# Side-chain changes at the interface of a nanobody and a cysteine methyltransferase

The target is a cysteine methyltransferase from Actinomycetes, or possibly one domain of it.

Target sequence: MFDAVERIPAGRVSTYGAVGRLVGVGPRRVARALSRGGAAVPWYRVVRADGTAAEPVRARQLELLAGEGVPVRGSRVDLAAVGWP

Starting nanobody, numbered sequentially like the target: QVQLQESGGGLVQAGGSLRLSCAASGSIGSILIMGWYRQAPGKQRELVAHSISYGPTKYADSVKGRFTISRDNAKNTVYLQMNSLKPEDTAVYYCNAILYDLDGDIGEYWGQGTQVTVSS

Here is the predicted structure of the unmutated complex.
Amino acid sequence: MFDAVERIPAGRVSTYGAVGRLVGVGPRRVARALSRGGAAVPWYRVVRADGTAAEPVRARQLELLAGEGVPVRGSRVDLAAVGWP
Amino acid sequence: QVQLQESGGGLVQAGGSLRLSCAASGSIGSILIMGWYRQAPGKQRELVAHSISYGPTKYADSVKGRFTISRDNAKNTVYLQMNSLKPEDTAVYYCNAILYDLDGDIGEYWGQGTQVTVSS
């Protein structure tokens, strides 16, 4: 699971569901793994299916993504433009 | 539960140095962001510096070159080394952390603040 997150390129964004599909688990298991080991991977490149970030990190996560050139409108990432894989 | 405890504030002459510490304790899983904000009398709270895991360190323009943030991940502690202090740096300094707790819930936490006073 962490290897899949590490492979997300700068400027691209995945979702908990998309990462889960790559490694054969559901989105909740991806979220649980990130809660325990997310500090060691580009955790901020994983968002919810609707393109939103979790509330406490939302502003900072969107700032990090914008710094990588990810288009952000309001509080949402444009997954059609930059979704990965 | 998660608690943040600052230390190291005080009174210092202009041109002097202080080192602030902030230790996080309690039900801590994975710390994503730790940092420092400050609030001077009559002003809004502003970011001073934050350390983002897997991300870049960020500093307010007014402190670049003078302040250095660092972390000791083994101790869940963040430090702010403040050099070449100016009277304009006088403020209450707050530790801030965004982290997952051991239950897997993400939350934002603040310390109670520590006073830094820089005399001319």

All structures and binding outcomes below are computational predictions, and none has been measured.

## The CDR2 and CDR3 contacts

The first variant combines Ser53Lys and Glu108Leu. The binder's Ser53 lies against target Ala39 and hydrogen-bonds through its backbone to target Trp43, while Glu108 forms a salt bridge with target Arg60. In the prediction, this looks like a large step backward. No reliable pose emerges, perhaps because lysine crowds a small site or leucine cannot pair with the arginine.

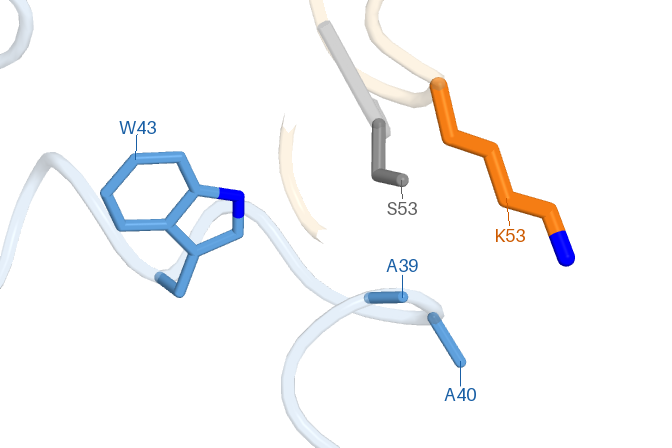
Ser53Lys near target Ala39, Ala40 and Trp43, with the old side chain gray, the new one orange and the target blue. These views use one predicted model apiece and draw its polar contacts as dashes; the text goes by what most predictions agree on, which may be fewer bonds.

Tyr100Val and Gly104Arg alter CDR3, where the tyrosine rests on target Ser35 and the glycine grazes it. This binder is predicted to bind far more weakly than the running best. Its placement is uncertain; valine may lack the ring's reach, and arginine may restrict the loop.

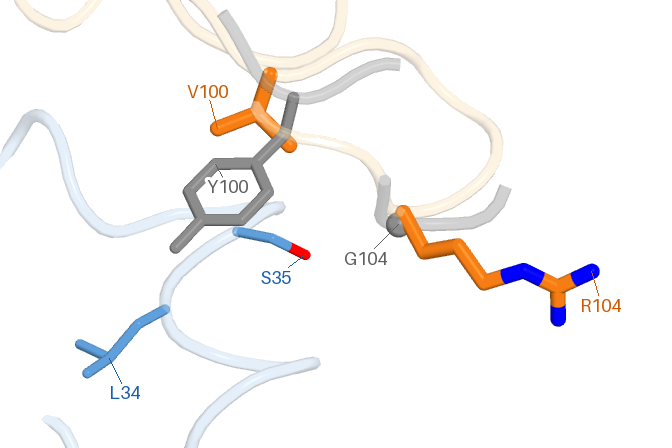
Tyr100Val and Gly104Arg beside target Leu34 and Ser35.

Tyr54Glu and Tyr100Asn replace the rings that cover target Ala40, Val41 and Pro42 and target Ser35, respectively. With these changes, the binder likely ranks far below the running best. The model finds no dependable complex, plausibly because smaller polar groups cannot replace aromatic packing.

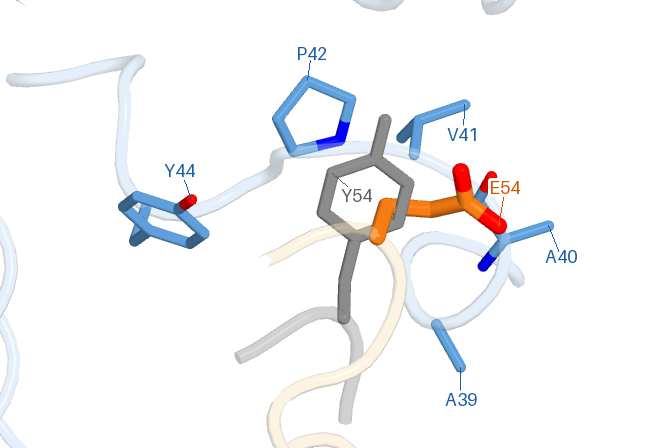
Tyr54Glu near target Ala40, Val41, Pro42 and Tyr44.

Ile98Val shortens a side chain touching target Val57 and Arg60, and Gly107Leu enlarges a residue that skims target Pro56. Relative to the running best, the pair makes the predicted interaction stronger, and both changes are carried forward. Val98 keeps the Val57 contact, while Leu107 remains marginal. Binder Tyr37 loses its hydrogen bond to Arg60, but binder Ser30 gains one to the target's Gly38 backbone and Tyr100 gains one to target Tyr16. The benefit may therefore come from a reseating of the loops.

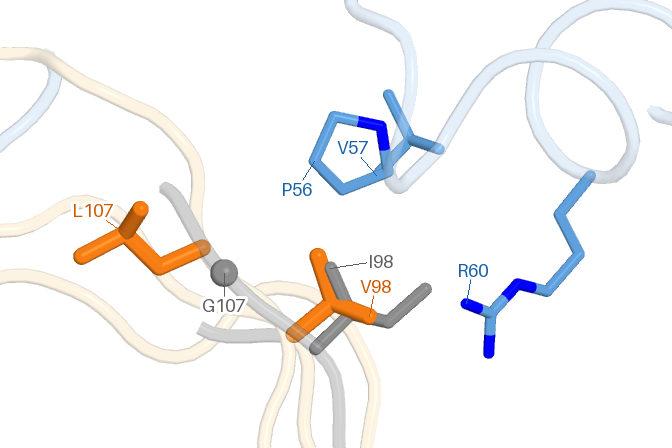
Ile98Val and Gly107Leu beside target Pro56, Val57 and Arg60.

## Position 50 and the target's Arg60 and Glu63

His50Tyr changes a ring lying against target Arg60, and Asp103Trp a residue at the fringe of target Arg32. The modelled variant looks like an improvement and becomes the running best. Tyr50 still packs on Arg60 and adds a hydrogen bond to target Glu63, whereas Trp103 makes no lasting contact. Binder Tyr54 gains a backbone hydrogen bond to target Tyr44, and Ser30 shifts its bonds to the backbone of target Leu34 and Ser35. Tyrosine's longer reach is the likelier explanation, although it is not tested alone.

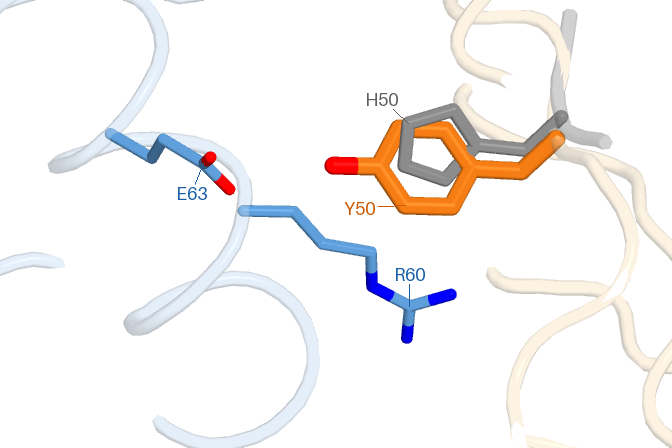
His50Tyr beside target Arg60 and Glu63.

Tyr50His reverses the change at the ring spanning Arg60 and Glu63, and comes with Leu102Asp, at a residue just brushing target Ser35. This binder is expected to bind more weakly than the running best. Histidine retains the packing but loses the Glu63 bond, Asp102 stays peripheral, and Tyr54's backbone bond disappears. The result is consistent with a useful role for the Tyr50 hydroxyl.

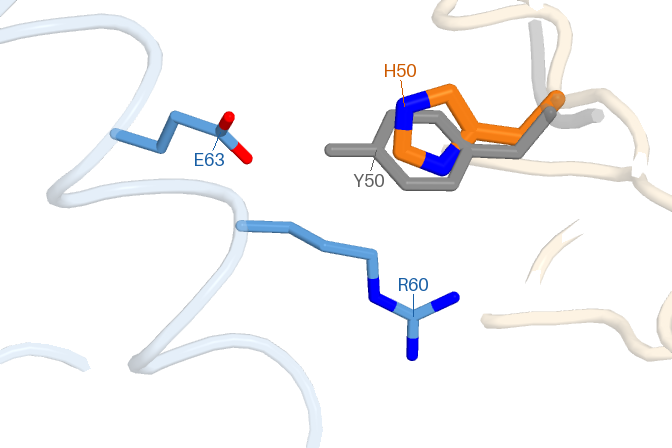
Tyr50His beside target Arg60 and Glu63.

## The loops around the target's Trp43 and Pro56

Leu32Ile, Ser53Leu and Tyr54Leu come together. Binder Leu32 and Ser53 both meet target Trp43, and Tyr54 covers target Ala40 to Pro42 and Tyr44. The variant likely ranks far below the running best as a binder. It cannot be placed with confidence, which suggests that this patch needs particular shapes as well as hydrophobicity.

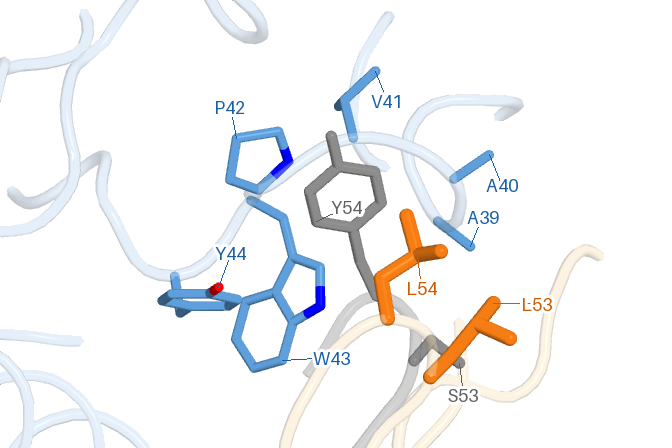
Tyr54Leu and Ser53Leu along target Ala39 to Tyr44.

Ser53Asp puts a charge at the contact with target Ala39 and Trp43, and Ile106Pro replaces a side chain resting on target Ala54 and Pro56. Relative to the running best, the computed interaction is much weaker. The pose is unresolved; aspartate may be costly to bury, or proline may distort CDR3.

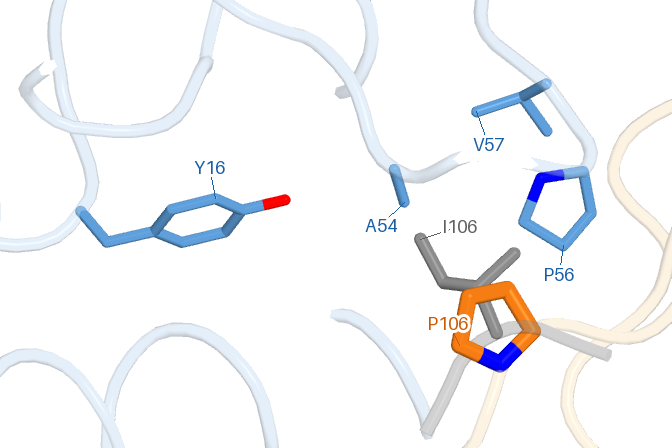
Ile106Pro near target Tyr16, Ala54, Pro56 and Val57.

The next variant carries Gly55Val, Val98Ile and Glu108Asp. Gly55 grazes target Tyr44, Val98 contacts target Pro56 and Val57, and Glu108 pairs with Arg60. The prediction looks like a major setback, with no trustworthy pose. Isoleucine is already accommodated at 98 in the starting design, so a strained CDR2 turn or an acid too short for Arg60 seems more likely.

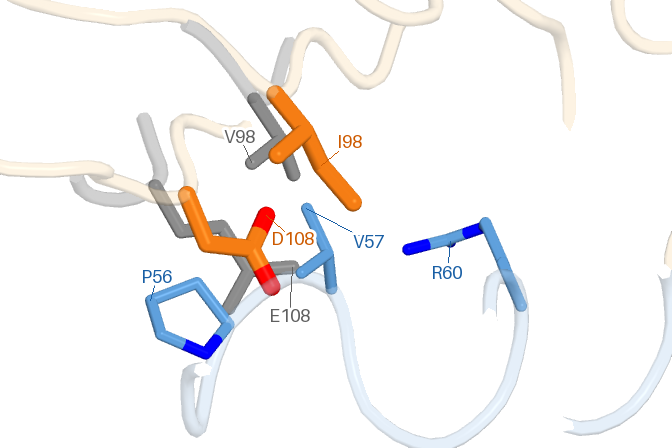
Val98Ile and Glu108Asp near target Pro56, Val57 and Arg60.

## CDR1 and the target backbone near Ser35

Ser30Thr, Leu102Gln and Glu108Arg alter, respectively, the hydrogen bonds to the target's Leu34 and Ser35 backbone, a faint Ser35 contact and the Arg60 salt bridge. Predicted binding is far weaker than for the running best. No convincing complex forms, and repulsion between the new arginine and Arg60 is one plausible cause.

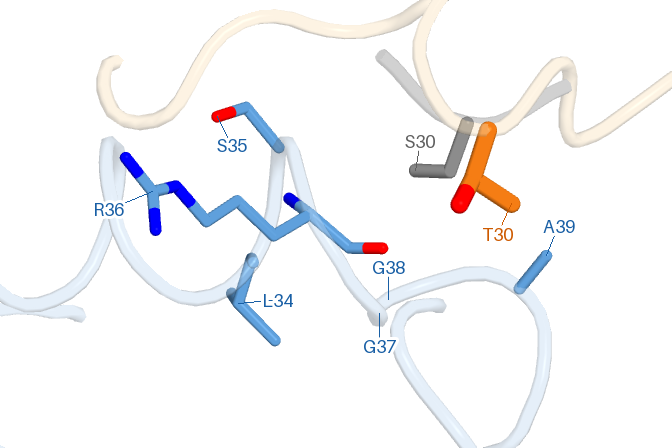
Ser30Thr near target Leu34 to Ala39, with the variant laid onto the earlier design's pose.

Leu32Ala, Ile52Tyr and Ile106Leu reshape hydrophobic contacts: Leu32 with target Trp43, Ile52 with Trp43 and Leu64, and Ile106 with target Ala54 and Pro56. This binder likely falls far below the running best. Its position is ill defined, possibly because alanine leaves a gap or tyrosine overfills its site.

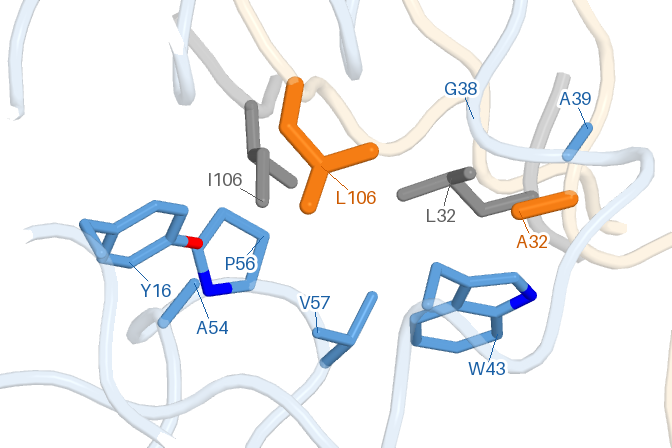
Ile106Leu and Leu32Ala with target residues including Trp43, Ala54 and Pro56.

Ser30Lys, Asn96Ser and Tyr100Lys all replace hydrogen-bonding residues. Ser30 binds the target backbone, Asn96 binds Arg60, and Tyr100 binds target Tyr16 while covering Leu34 and Ser35. The changes greatly weaken the modelled interaction and leave no credible pose. The lysines may be unwelcome on this arginine-rich target, and serine may fall short of Arg60.

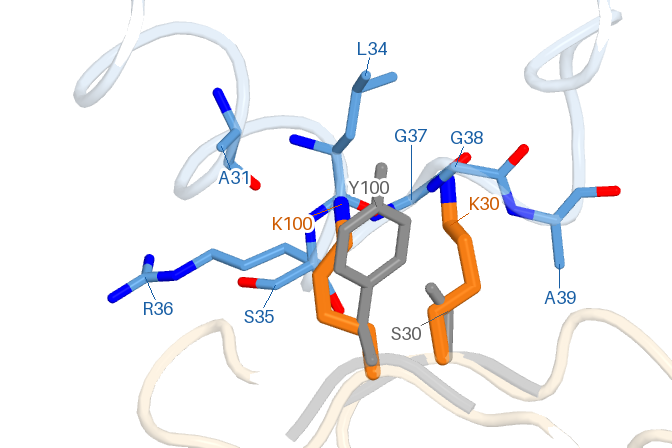
Ser30Lys and Tyr100Lys near target Ala31, Leu34 and Ser35, with the variant laid onto the earlier design's pose.

Ser30Asn and Ile52Trp enlarge the residues facing the target's Leu34 and Ser35 backbone and its Trp43 and Leu64. The computed result looks like a large step backward. Without a reliable pose, crowding at either site is only an inference.

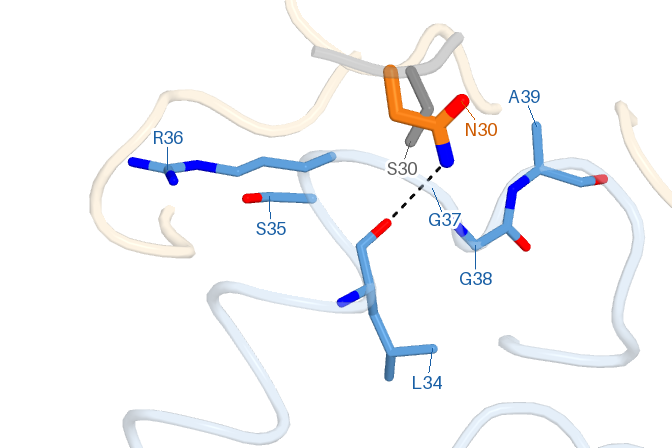
Ser30Asn beside target Leu34 to Ala39.

## The polar contacts and the edge of CDR2

Tyr50His and Glu108Ala change two partners of target Arg60, the first of which also binds Glu63. This binder is predicted to bind more weakly than the running best. His50 again lacks the Glu63 bond, and Ala108 merely skims target Pro56. The pose survives without the salt bridge, so that pairing appears dispensable for docking, though it may add strength.

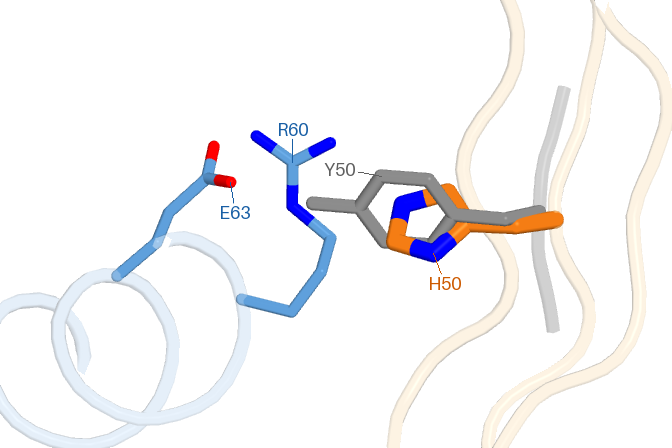
Tyr50His with target Arg60 and Glu63.

Ser30Glu and Tyr54Lys introduce charges where serine bonds to the target backbone and tyrosine covers target Ala40 to Pro42 and Tyr44. The variant likely ranks far below the running best as a binder. Glu30 lies along target Ser35 to Gly37 and Ala39 without serine's hydrogen bonds. Lys54 keeps its backbone bond but no longer packs on Pro42 or Tyr44. Both losses probably matter.

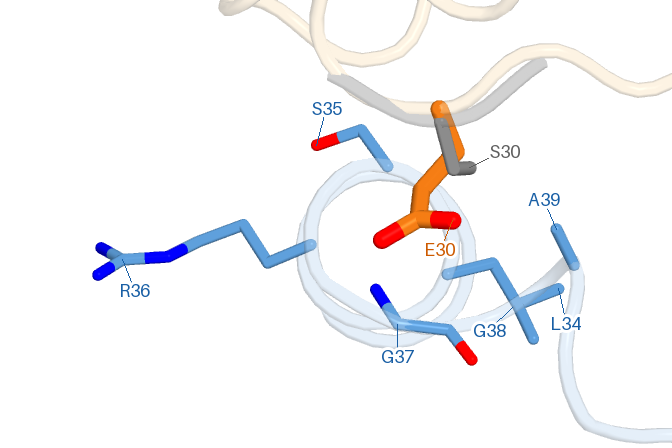
Ser30Glu beside target Leu34 to Ala39.

Tyr54Glu replaces the same ring, while Pro56Met changes a binder proline touching target Leu64. Relative to the running best, the predicted interaction is much weaker. Met56 reaches target Tyr44 as well as Leu64, but Glu54 has no stable contact and Ser53 loses its backbone bond to Trp43. The acid appears poorly suited to this largely nonpolar patch.

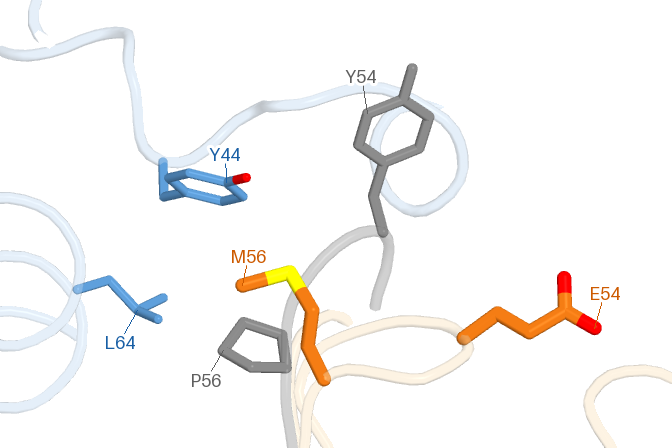
Tyr54Glu and Pro56Met near target Tyr44 and Leu64, with the old binder laid onto the new pose.

Asn96Asp and Glu108Phe replace a hydrogen-bond partner and a salt-bridge partner of target Arg60. In the model, this looks like a severe setback. Asp96 forms its own salt bridge, Phe108 hardly meets the target, and Tyr54's backbone bond is lost. The relocated charge does not appear to compensate, though the contacts do not explain so large a drop.

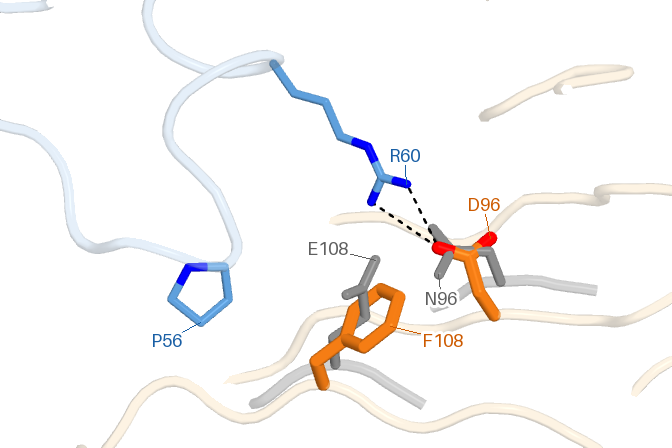
Glu108Phe and Asn96Asp beside target Pro56 and Arg60.

Tyr50Glu and Tyr54Trp replace the tyrosines at target Arg60 and Glu63 and at the patch around target Pro42. This binder is expected to bind more weakly than the running best. Glu50 pairs with Arg60 but loses Glu63. Trp54 covers Ala40 to Pro42 and bonds to the Ala40 backbone, but loses Tyr44. Binder Ile33 and Ile52 also leave Trp43, so lost packing may outweigh the new polar contacts.

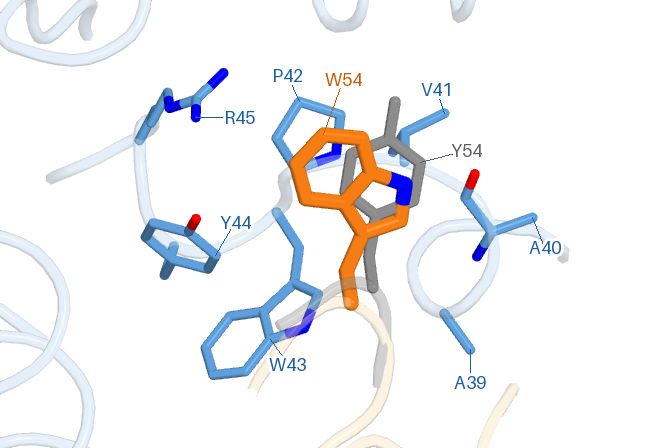
Tyr54Trp along target Ala39 to Arg45.

Ile52Pro, Val98Ile and Leu99Phe are made together. Ile52 touches target Trp43 and Leu64, Val98 touches target Pro56 and Val57, and Leu99 has no persistent contact. With these changes, the binder likely ranks above the running best, and all are retained. Pro52 keeps Leu64, Ile98 reaches Val57 and Arg60, and Phe99 stays off the target. Ser53 trades its backbone bond for side-chain hydrogen bonds to Trp43 and the Ala39 backbone, while Tyr54 loses its Ala40 contact and backbone bond. Proline may set CDR2 in a favorable shape, but no change is isolated.

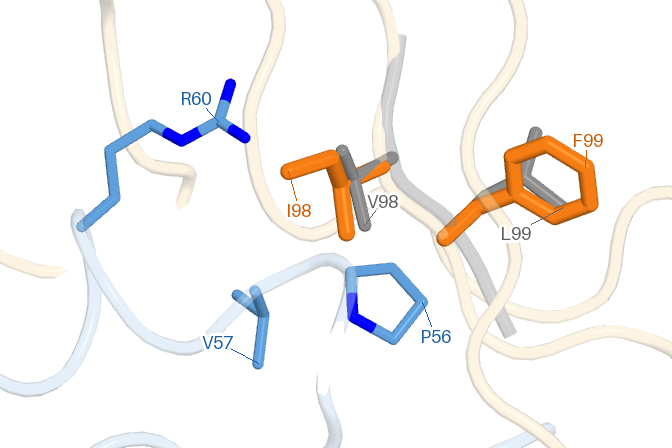
Val98Ile and Leu99Phe near target Pro56, Val57 and Arg60.

## The interface as a whole

The best design overall carries His50Tyr, Ile52Pro, Leu99Phe, Asp103Trp and Gly107Leu. It is predicted to bind far better than the start, with a confidently modelled interface.

Final sequence: QVQLQESGGGLVQAGGSLRLSCAASGSIGSILIMGWYRQAPGKQRELVAYSPSYGPTKYADSVKGRFTISRDNAKNTVYLQMNSLKPEDTAVYYCNAIFYDLWGDILEYWGQGTQVTVSS

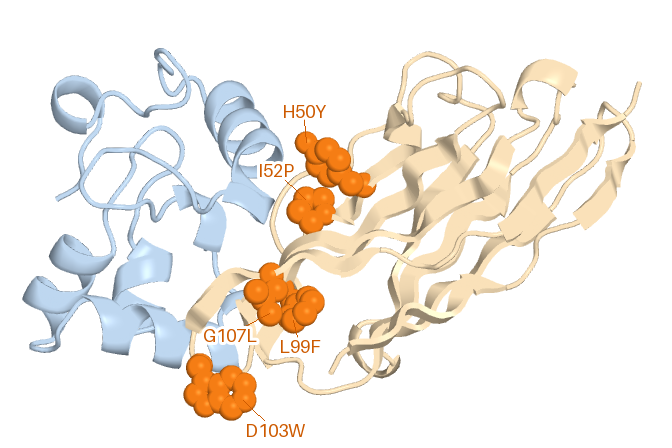
The final complex, with the target pale blue, the binder pale orange and side chains that differ from the start as orange spheres.

The predictions favor surrounding target Arg60 with hydrogen-bond partners at binder Tyr37 and Asn96, an acid at Glu108, and packing from Ile33, Ile98 and Tyr50. Tyr50 and Lys58 also engage target Glu63. Valine and isoleucine both serve at 98.

Elsewhere, they favor small serines at 30 and 53 for bonding to the target backbone, and tyrosines at 54 and 100 to cover target Pro42 and Ser35. Nonpolar side chains complete the interface: Leu32 on target Trp43, the binder's Pro52 and Pro56 on Leu64, and Ile106 on target Pro56 and Val57.

They disfavor charges at 30, 53, 54 and 100, large aromatics at 52, and replacement of Glu108. Because every variant combines changes, these preferences remain inferences about individual positions.